Q: The target is a type II toxin-antitoxin system MqsA family antitoxin from Candidatus Accumulibacter: MKCPICRHGETRPGAVTVPLECGGMTIVFREVPALVCENCGEAFHDEAVTASLLKQAEQAAAAGVEIDVRRFAVAA

The starting antibody Fv, numbered sequentially along each chain, is: VH: EVQLVESGGGLVQPGGSLRLSCAASGFDFASSFIHWVRQAPGKGLEWVAYIKADRGVISYADSVKGRFTISADTSKNTAYLQMNSLRAEDTAVYYCARFQRPSGGLWAWSSGAGFAYWGQGTLVTVSS VL: DIQMTQSPSSLSASVGDRVTITCRASQSIDDYLAWYQQKPGKAPKLLIYSTSILQSGVPSRFSGSRSGTDFTLTISSLQPEDFATYYCQQNGYIPDTFGQGTKVEIK

Modelled complex:
Amino acid sequence: MKCPICRHGETRPGAVTVPLECGGMTIVFREVPALVCENCGEAFHDEAVTASLLKQAEQAAAAGVEIDVRRFAVAA
Amino acid sequence: EVQLVESGGGLVQPGGSLRLSCAASGFDFASSFIHWVRQAPGKGLEWVAYIKADRGVISYADSVKGRFTISADTSKNTAYLQMNSLRAEDTAVYYCARFQRPSGGLWAWSSGAGFAYWGQGTLVTVSS
Amino acid sequence: DIQMTQSPSSLSASVGDRVTITCRASQSIDDYLAWYQQKPGKAPKLLIYSTSILQSGVPSRFSGSRSGTDFTLTISSLQPEDFATYYCQQNGYIPDTFGQGTKVEIK
């Protein structure tokens, strides 16, 4: 897929670190699957990955987590 | 708060040179797309160039290729537009703007595509 | 280059009127279209991005829609502060290109 942000690069499968902040909580997900632009580095996630990140962040906030770092768990 | 402030505009003769600056604050400058967009007096908007400093990604409009050079100094959070071989048709207000994916929620990096933040503009007049 | 053709070039309307501005792309741009408002002596202000998504802080009387390569900005009830020139922009393909603008004047 051609990158819609820089409009020059192609996106390829990769992994990125995603930091999320909600209220007073910070959670960092490492190795989140993405399409990553080879030219500018912009990352794009599918809906299932985005939903999983939001759900995990909501669960962590409800559990009173202030800060956490996790490796994103994705079935290959 | 996001701020963009242009400077360096002025009056110059055809064939002359001028360097514009865009001082940025309130966001991660190096990872952002900074664009120059110009507007001739009484006319519409014309995209000029962009830079993303951390990757060295640059693009120019055909009308300015070979004459204009965009650059950045991340230690000063400042983008530059070096304009050489200026022509009367380069007369315009020059804006810098941040192109980003605006967030629909709590996710900063999921922001959509648009120029949500603009500087005040700096006038460049090229007169013979 | 993708040409963006706006219509009308100008219009006059009364406070409370429904105003419609159209923008046609010379080829497919998917949903990569933004709308801007500009008042004299000021920088453009983003109203809508991705065809129909309202920028934060923009009043809900503004809306955007698409039919193929035809894009529409609608102001449901024109207010005195809406005197401005409006621009569409495709930003899916380099070079980014803008429509020529539509000046909205209040009678």

A: The structures here are modelled, and every binding effect is a prediction rather than a measurement.

Q: Does pairing heavy-chain V57Q and S59R sacrifice binding strength?

A: Yes, a great deal of predicted strength is sacrificed. In CDR-H2, V57 rests against target N39 and C40, while S59 hydrogen-bonds to target H8. Longer polar side chains may not fit so close to these loops, but the candidate cannot be placed reliably, so its contacts are unknown. The starting design stays.

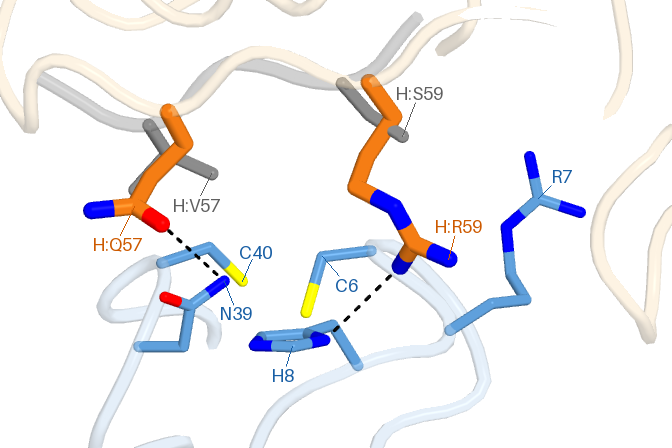
Heavy-chain V57Q and S59R near target H8, N39 and C40, with old side chains gray, new ones orange and target residues blue. These views use one predicted model apiece and draw its polar contacts as dashes; the discussion ignores those that don't recur across predictions.

Q: True or false: the candidate with heavy-chain Y50I and light-chain N91S and I94L binds less tightly than the starting design.

A: True, it is predicted to bind far less tightly, and is dropped. Y50 in CDR-H2 lies against target C6 and hydrogen-bonds to its backbone. In CDR-L3, the N91 backbone bonds to target R7, and I94 contacts target R7 and H8. Isoleucine cannot supply tyrosine's hydrogen bond, but without a dependable model of the complex, no single edit can be blamed.

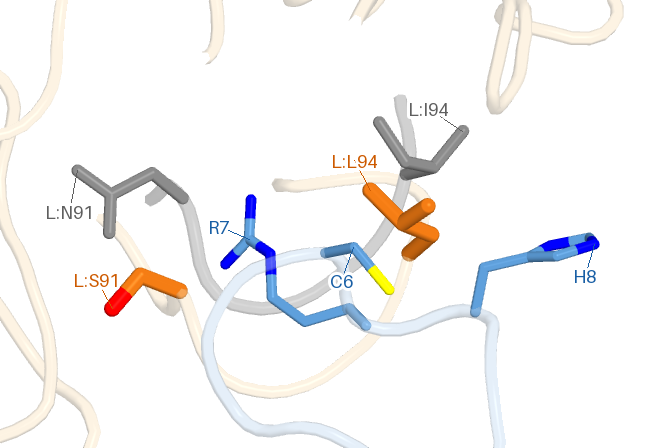
Light-chain I94L and N91S beside target C6, R7 and H8.

Q: Suppose heavy-chain R55H, L106P and A113L were present. Would this become a poorer binder?

A: No, it is predicted to be about as good, so the starting design stays. In CDR-H2, H55 keeps arginine's contact with target C40, bonds to that backbone and reaches target G41. In CDR-H3, P106 newly engages target V18, L20 and L53, and L113 firms up a faint contact with target I5. Heavy-chain K52 gains target E42, while heavy-chain R101 loses target I5. Added contacts need not add up to a better design.

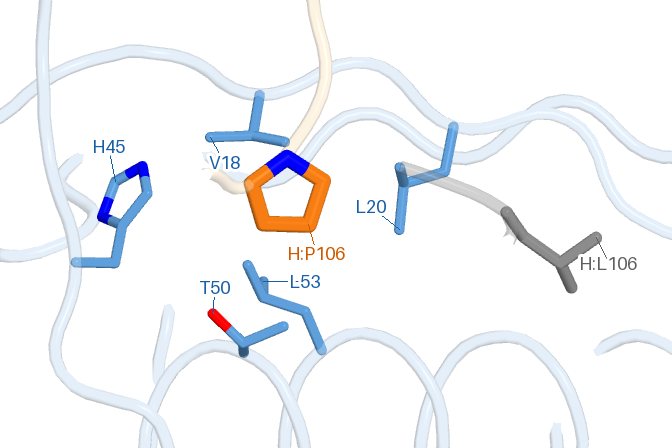
Heavy-chain L106P near target V18, L20 and L53, with the old binder laid onto the new pose.

Q: If heavy-chain F99Y and light-chain D96N were made, would binding suffer?

A: Yes, predicted binding would suffer, so neither is kept. F99 in CDR-H3 sits against target I5 and R7, and D96 in CDR-L3 forms a salt bridge with that arginine. Neutral asparagine gives up the charge pairing, a plausible cost, though tyrosine's added hydroxyl could also matter. How this candidate sits on the target is uncertain.

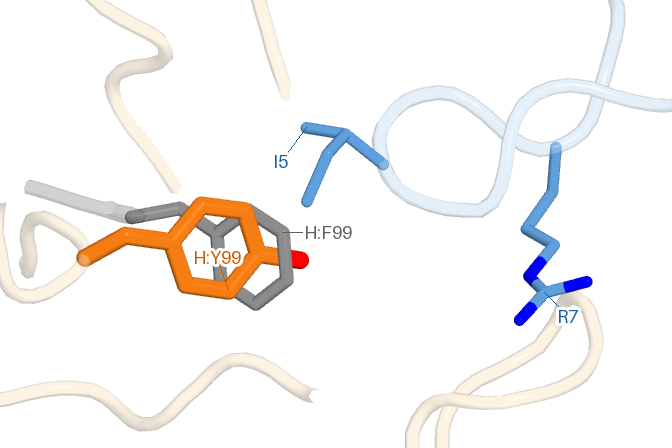
Heavy-chain F99Y beside target I5 and R7.

Q: Does combining heavy-chain Y50M and W107F with light-chain N91I sacrifice binding strength?

A: Yes, predicted strength falls sharply, and the edits are discarded. W107 in CDR-H3 covers target L20, T50 and L54, a largely nonpolar patch that a smaller ring might fill less well. Methionine lacks the hydroxyl that Y50 offers the target C6 backbone, and N91I alters a residue whose backbone holds target R7. No trustworthy arrangement emerges to separate these possibilities.

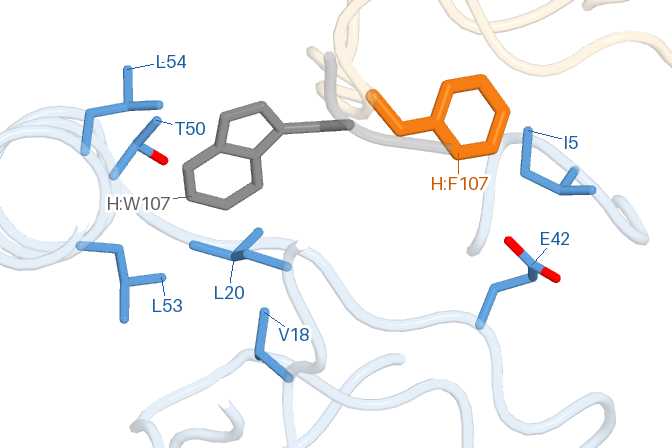
Heavy-chain W107F near target L20, T50 and L54, with the candidate laid onto the earlier design's pose.

Q: True or false: with heavy-chain V57L and light-chain Y32P, the antibody binds less tightly.

A: True, modelled binding is weaker, and the starting design remains. L57 meets target N39 and C40 as valine does, but P32 in CDR-L1 gives up tyrosine's contact with target P4. Heavy-chain F33 and Y50 also lose their packing against target E42 and C6 respectively, and heavy-chain S59 loses its bond to target H8. This suggests a disturbance beyond the edited sites.

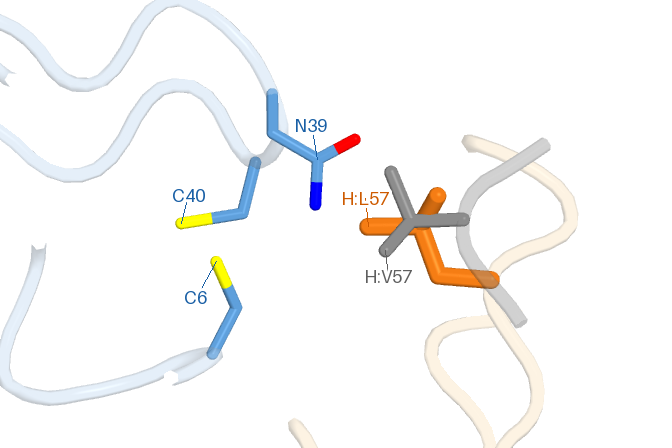
Heavy-chain V57L beside target C6, N39 and C40.

Q: Suppose heavy-chain F99Q and R101S and light-chain G92A were present. Would the antibody be a poorer binder?

A: Yes, a poorer one by prediction, so these are left behind. In CDR-H3, Q99 only grazes target I5 and loses target R7. R101 contacts target I5 and F44, bonds to the target A43 backbone and forms a salt bridge with target E42; serine offers just a hydrogen bond to E42. New contacts from heavy-chain P102 and S103 apparently fail to compensate. Light-chain position 92 skims target R7 either way.

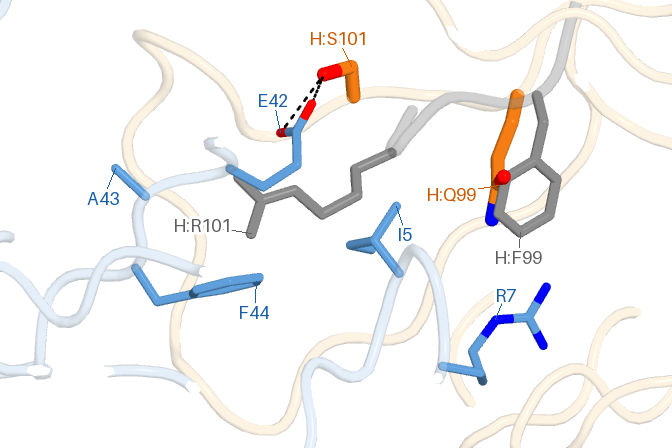
Heavy-chain R101S and F99Q among target I5, R7, E42, A43 and F44.

Q: If heavy-chain A108V and light-chain G92D were made, would binding suffer?

A: No, predicted binding would actually improve, making this the best design so far. Where alanine has no stable contact, V108 in CDR-H3 reaches target helix residues E47 and T50. In CDR-L3, D92 exchanges a faint touch on target R7 for a salt bridge and backbone hydrogen bond with target K2. Heavy-chain W107 gains target I5 and a bond to target E42, while heavy-chain R101 loses target I5 and A43. Either edit could be responsible.

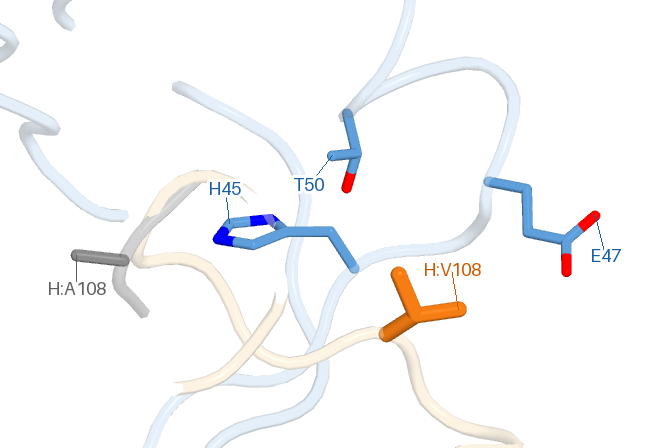
Heavy-chain A108V near target H45, E47 and T50, with the old binder laid onto the new pose.

Q: Does adding heavy-chain S31H and light-chain Y93F to that design sacrifice binding strength?

A: No, predicted strength is preserved, though neither edit is adopted. Before and after, position 31 in CDR-H1 only brushes target E42, and position 93 in CDR-L3 only brushes target K2 and R7. Both sit at the fringe, which may explain why these swaps are tolerated.

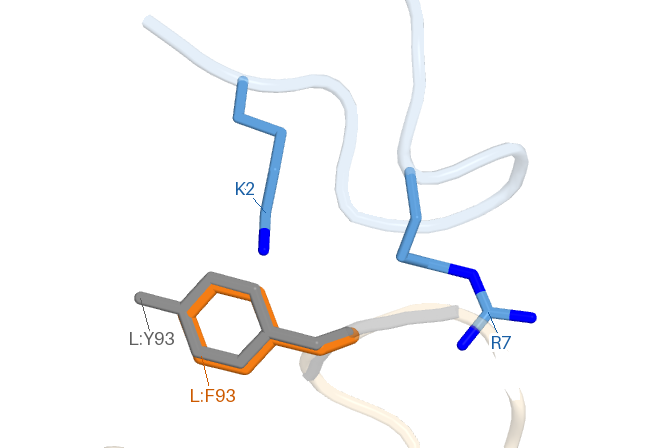
Light-chain Y93F beside target K2 and R7.

Q: True or false: the candidate with heavy-chain R55Y and light-chain D92K binds less tightly than the best design so far.

A: False; computed binding is roughly equal, and nothing is carried forward. Y55 loses arginine's hydrogen bond to the target E38 backbone but lies against target C40 and G41. K92 loses the salt bridge and hydrogen bond to target K2, while heavy-chain F33 regains target E42. That salt bridge therefore seems dispensable, or its loss is offset.

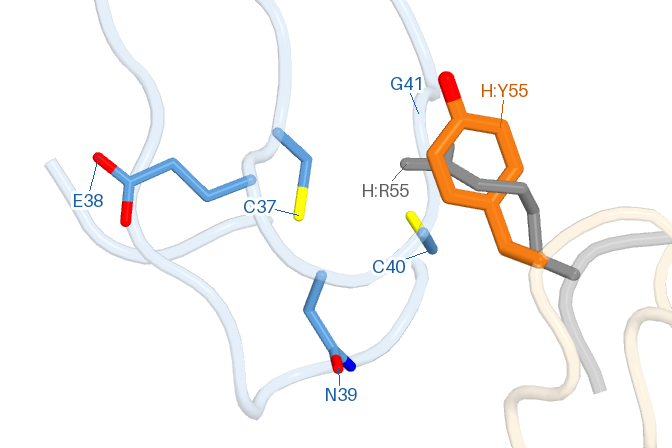
Heavy-chain R55Y near target E38, C40 and G41.

Q: Suppose heavy-chain S59P and G104V were present. Would this become a poorer binder?

A: Yes, a far poorer one is predicted, and both are rejected. Proline removes the hydrogen bond to target H8 and may distort CDR-H2; nearby heavy-chain V57 loses target C40. In CDR-H3, V104 is as marginal to target L20 and L54 as glycine, yet heavy-chain L106 and W109 lose target H45 and P4 respectively. The loop may need glycine's flexibility.

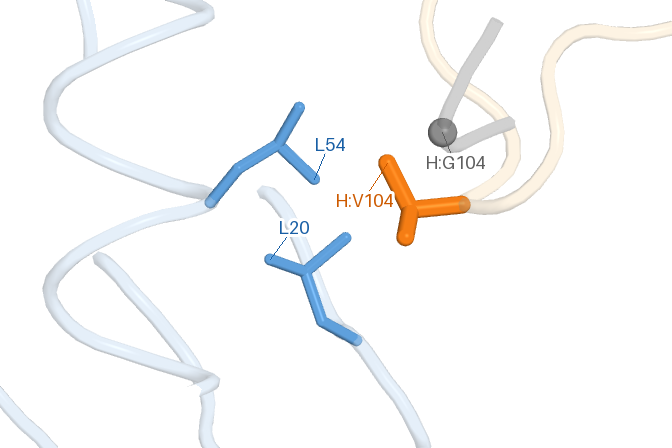
Heavy-chain G104V near target L20 and L54.

Q: If heavy-chain V57W and light-chain D96W were made, would binding suffer?

A: Yes, it is expected to suffer badly, so neither stays. Bulky tryptophans replace the compact valine against target N39 and C40 and the aspartate paired with target R7. Crowding and lost charge pairing are reasonable guesses, since the candidate's placement is unresolved.

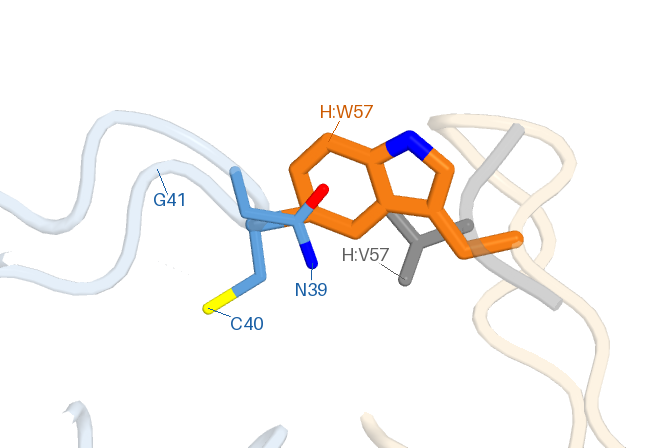
Heavy-chain V57W beside target N39, C40 and G41.

Q: Does pairing heavy-chain K52Y and W109F sacrifice binding strength?

A: Yes, much of the predicted strength goes, and the pair is dropped. In CDR-H2, Y52 still touches target C40 but loses lysine's bond to that backbone and its contact with acidic target E42. In CDR-H3, W109 spans target M1, P4, T11, L35 and F44 and bonds backbone to backbone with target H45; F109 retains only P4 and F44. The cost could come from either site.

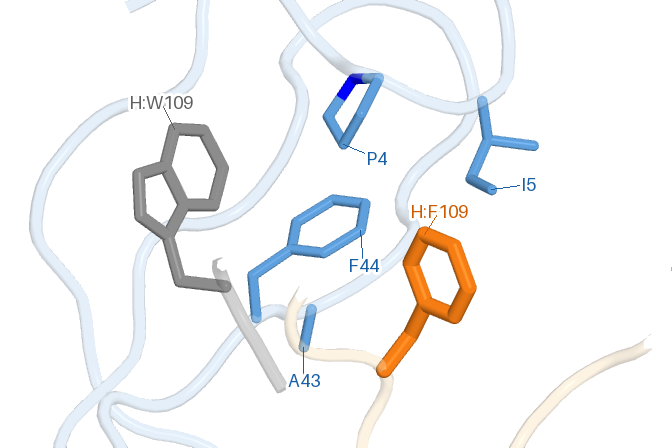
Heavy-chain W109F near target P4 and F44, with the old binder laid onto the new pose.

Q: True or false: with heavy-chain S103P, W109I and S111L, the antibody binds less tightly.

A: False; it is predicted to bind more tightly and becomes the best design so far. I109 keeps nonpolar target M1, L35 and F44, so an aromatic ring appears unnecessary there. P103, like the serine it replaces, makes no lasting contact, and L111 loses a slight touch on target P4. Heavy-chain W107 also loses its bond to target E42, and heavy-chain V108 loses target T50. The contacts do not explain the gain, although proline might stiffen CDR-H3 helpfully.

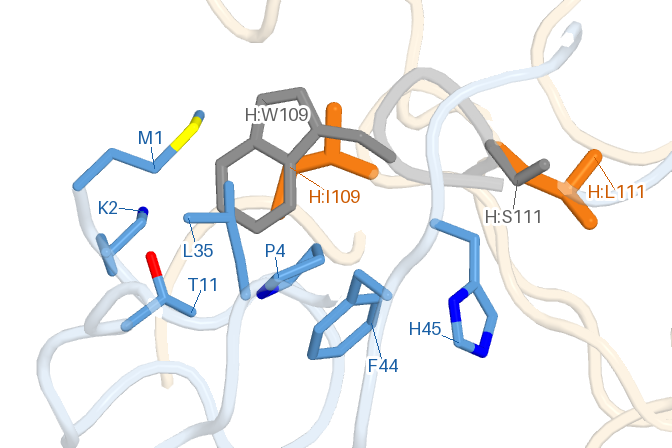
Heavy-chain W109I and S111L near target M1, P4, L35, F44 and H45.

Q: Suppose heavy-chain Q100H and light-chain Y93E were added. Would that design become a poorer binder?

A: No, a better one by prediction, and both are kept. Position 100 in CDR-H3 has no persistent contact in either form, and E93 skims target K2 and R7 as tyrosine does. Heavy-chain W107 recovers its bond to target E42, and heavy-chain V108 regains target T50. Glutamate may suit its positively charged neighbours, but no salt bridge appears, and the effect could be indirect.

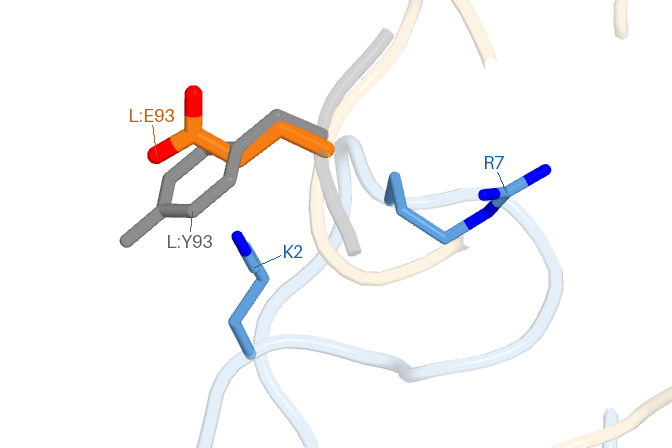
Light-chain Y93E beside target K2 and R7.

Q: If heavy-chain Y50F, G104W and V108A were made, would binding suffer?

A: Yes, predicted binding would suffer greatly, so none is retained. F50 contacts target C6 and H8 but lacks the hydroxyl for bonding to the C6 backbone. A108 gives up target E47 and T50. W104 now reaches target L20, C22 and L54, but heavy-chain L106 loses target V18, L53 and L54, suggesting that the large ring displaces its neighbour.

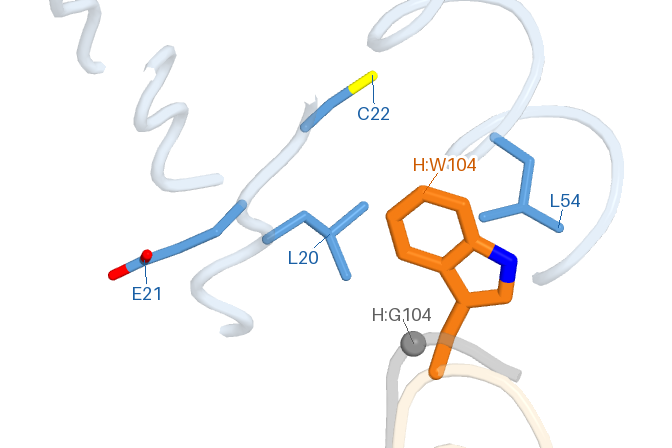
Heavy-chain G104W near target L20, C22 and L54.

Q: Which design is best overall?

A: The one carrying heavy-chain Q100H, S103P, A108V, W109I and S111L with light-chain G92D and Y93E, which is predicted to bind far better than the start: VH: EVQLVESGGGLVQPGGSLRLSCAASGFDFASSFIHWVRQAPGKGLEWVAYIKADRGVISYADSVKGRFTISADTSKNTAYLQMNSLRAEDTAVYYCARFHRPPGGLWVISLGAGFAYWGQGTLVTVSS VL: DIQMTQSPSSLSASVGDRVTITCRASQSIDDYLAWYQQKPGKAPKLLIYSTSILQSGVPSRFSGSRSGTDFTLTISSLQPEDFATYYCQQNDEIPDTFGQGTKVEIK

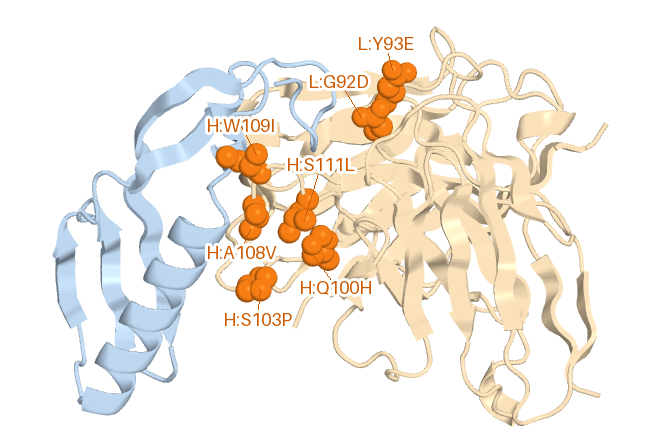
The whole final complex, with the target pale blue, the binder pale orange and side chains that differ from the start as orange spheres.

Q: What does this target want from a binder?

A: The predictions favor a hydrophobic stretch in heavy-chain CDR-H3: L106 against target V18, L53 and L54, W107 against target I5 and F44, V108 against target E47 and T50, and I109 against target M1, L35 and F44. In the final model, the backbones of W107 and I109 both bond to that of target H45.

Around target C6, H8 and C40, they favor keeping heavy-chain F33 aromatic, V57 compact, and Y50, K52 and S59 able to hydrogen-bond. They also favor light-chain Y32 against target P4 and an acidic CDR-L3 facing target K2 and R7, especially D96, with more latitude at position 92.

They disfavor removing the heavy-chain Y50 hydroxyl or the light-chain D96 charge, enlarging heavy-chain V57 or G104, and putting proline at heavy-chain 59 or light-chain 32. Each of those edits comes bundled with others, so these cautions remain inferences.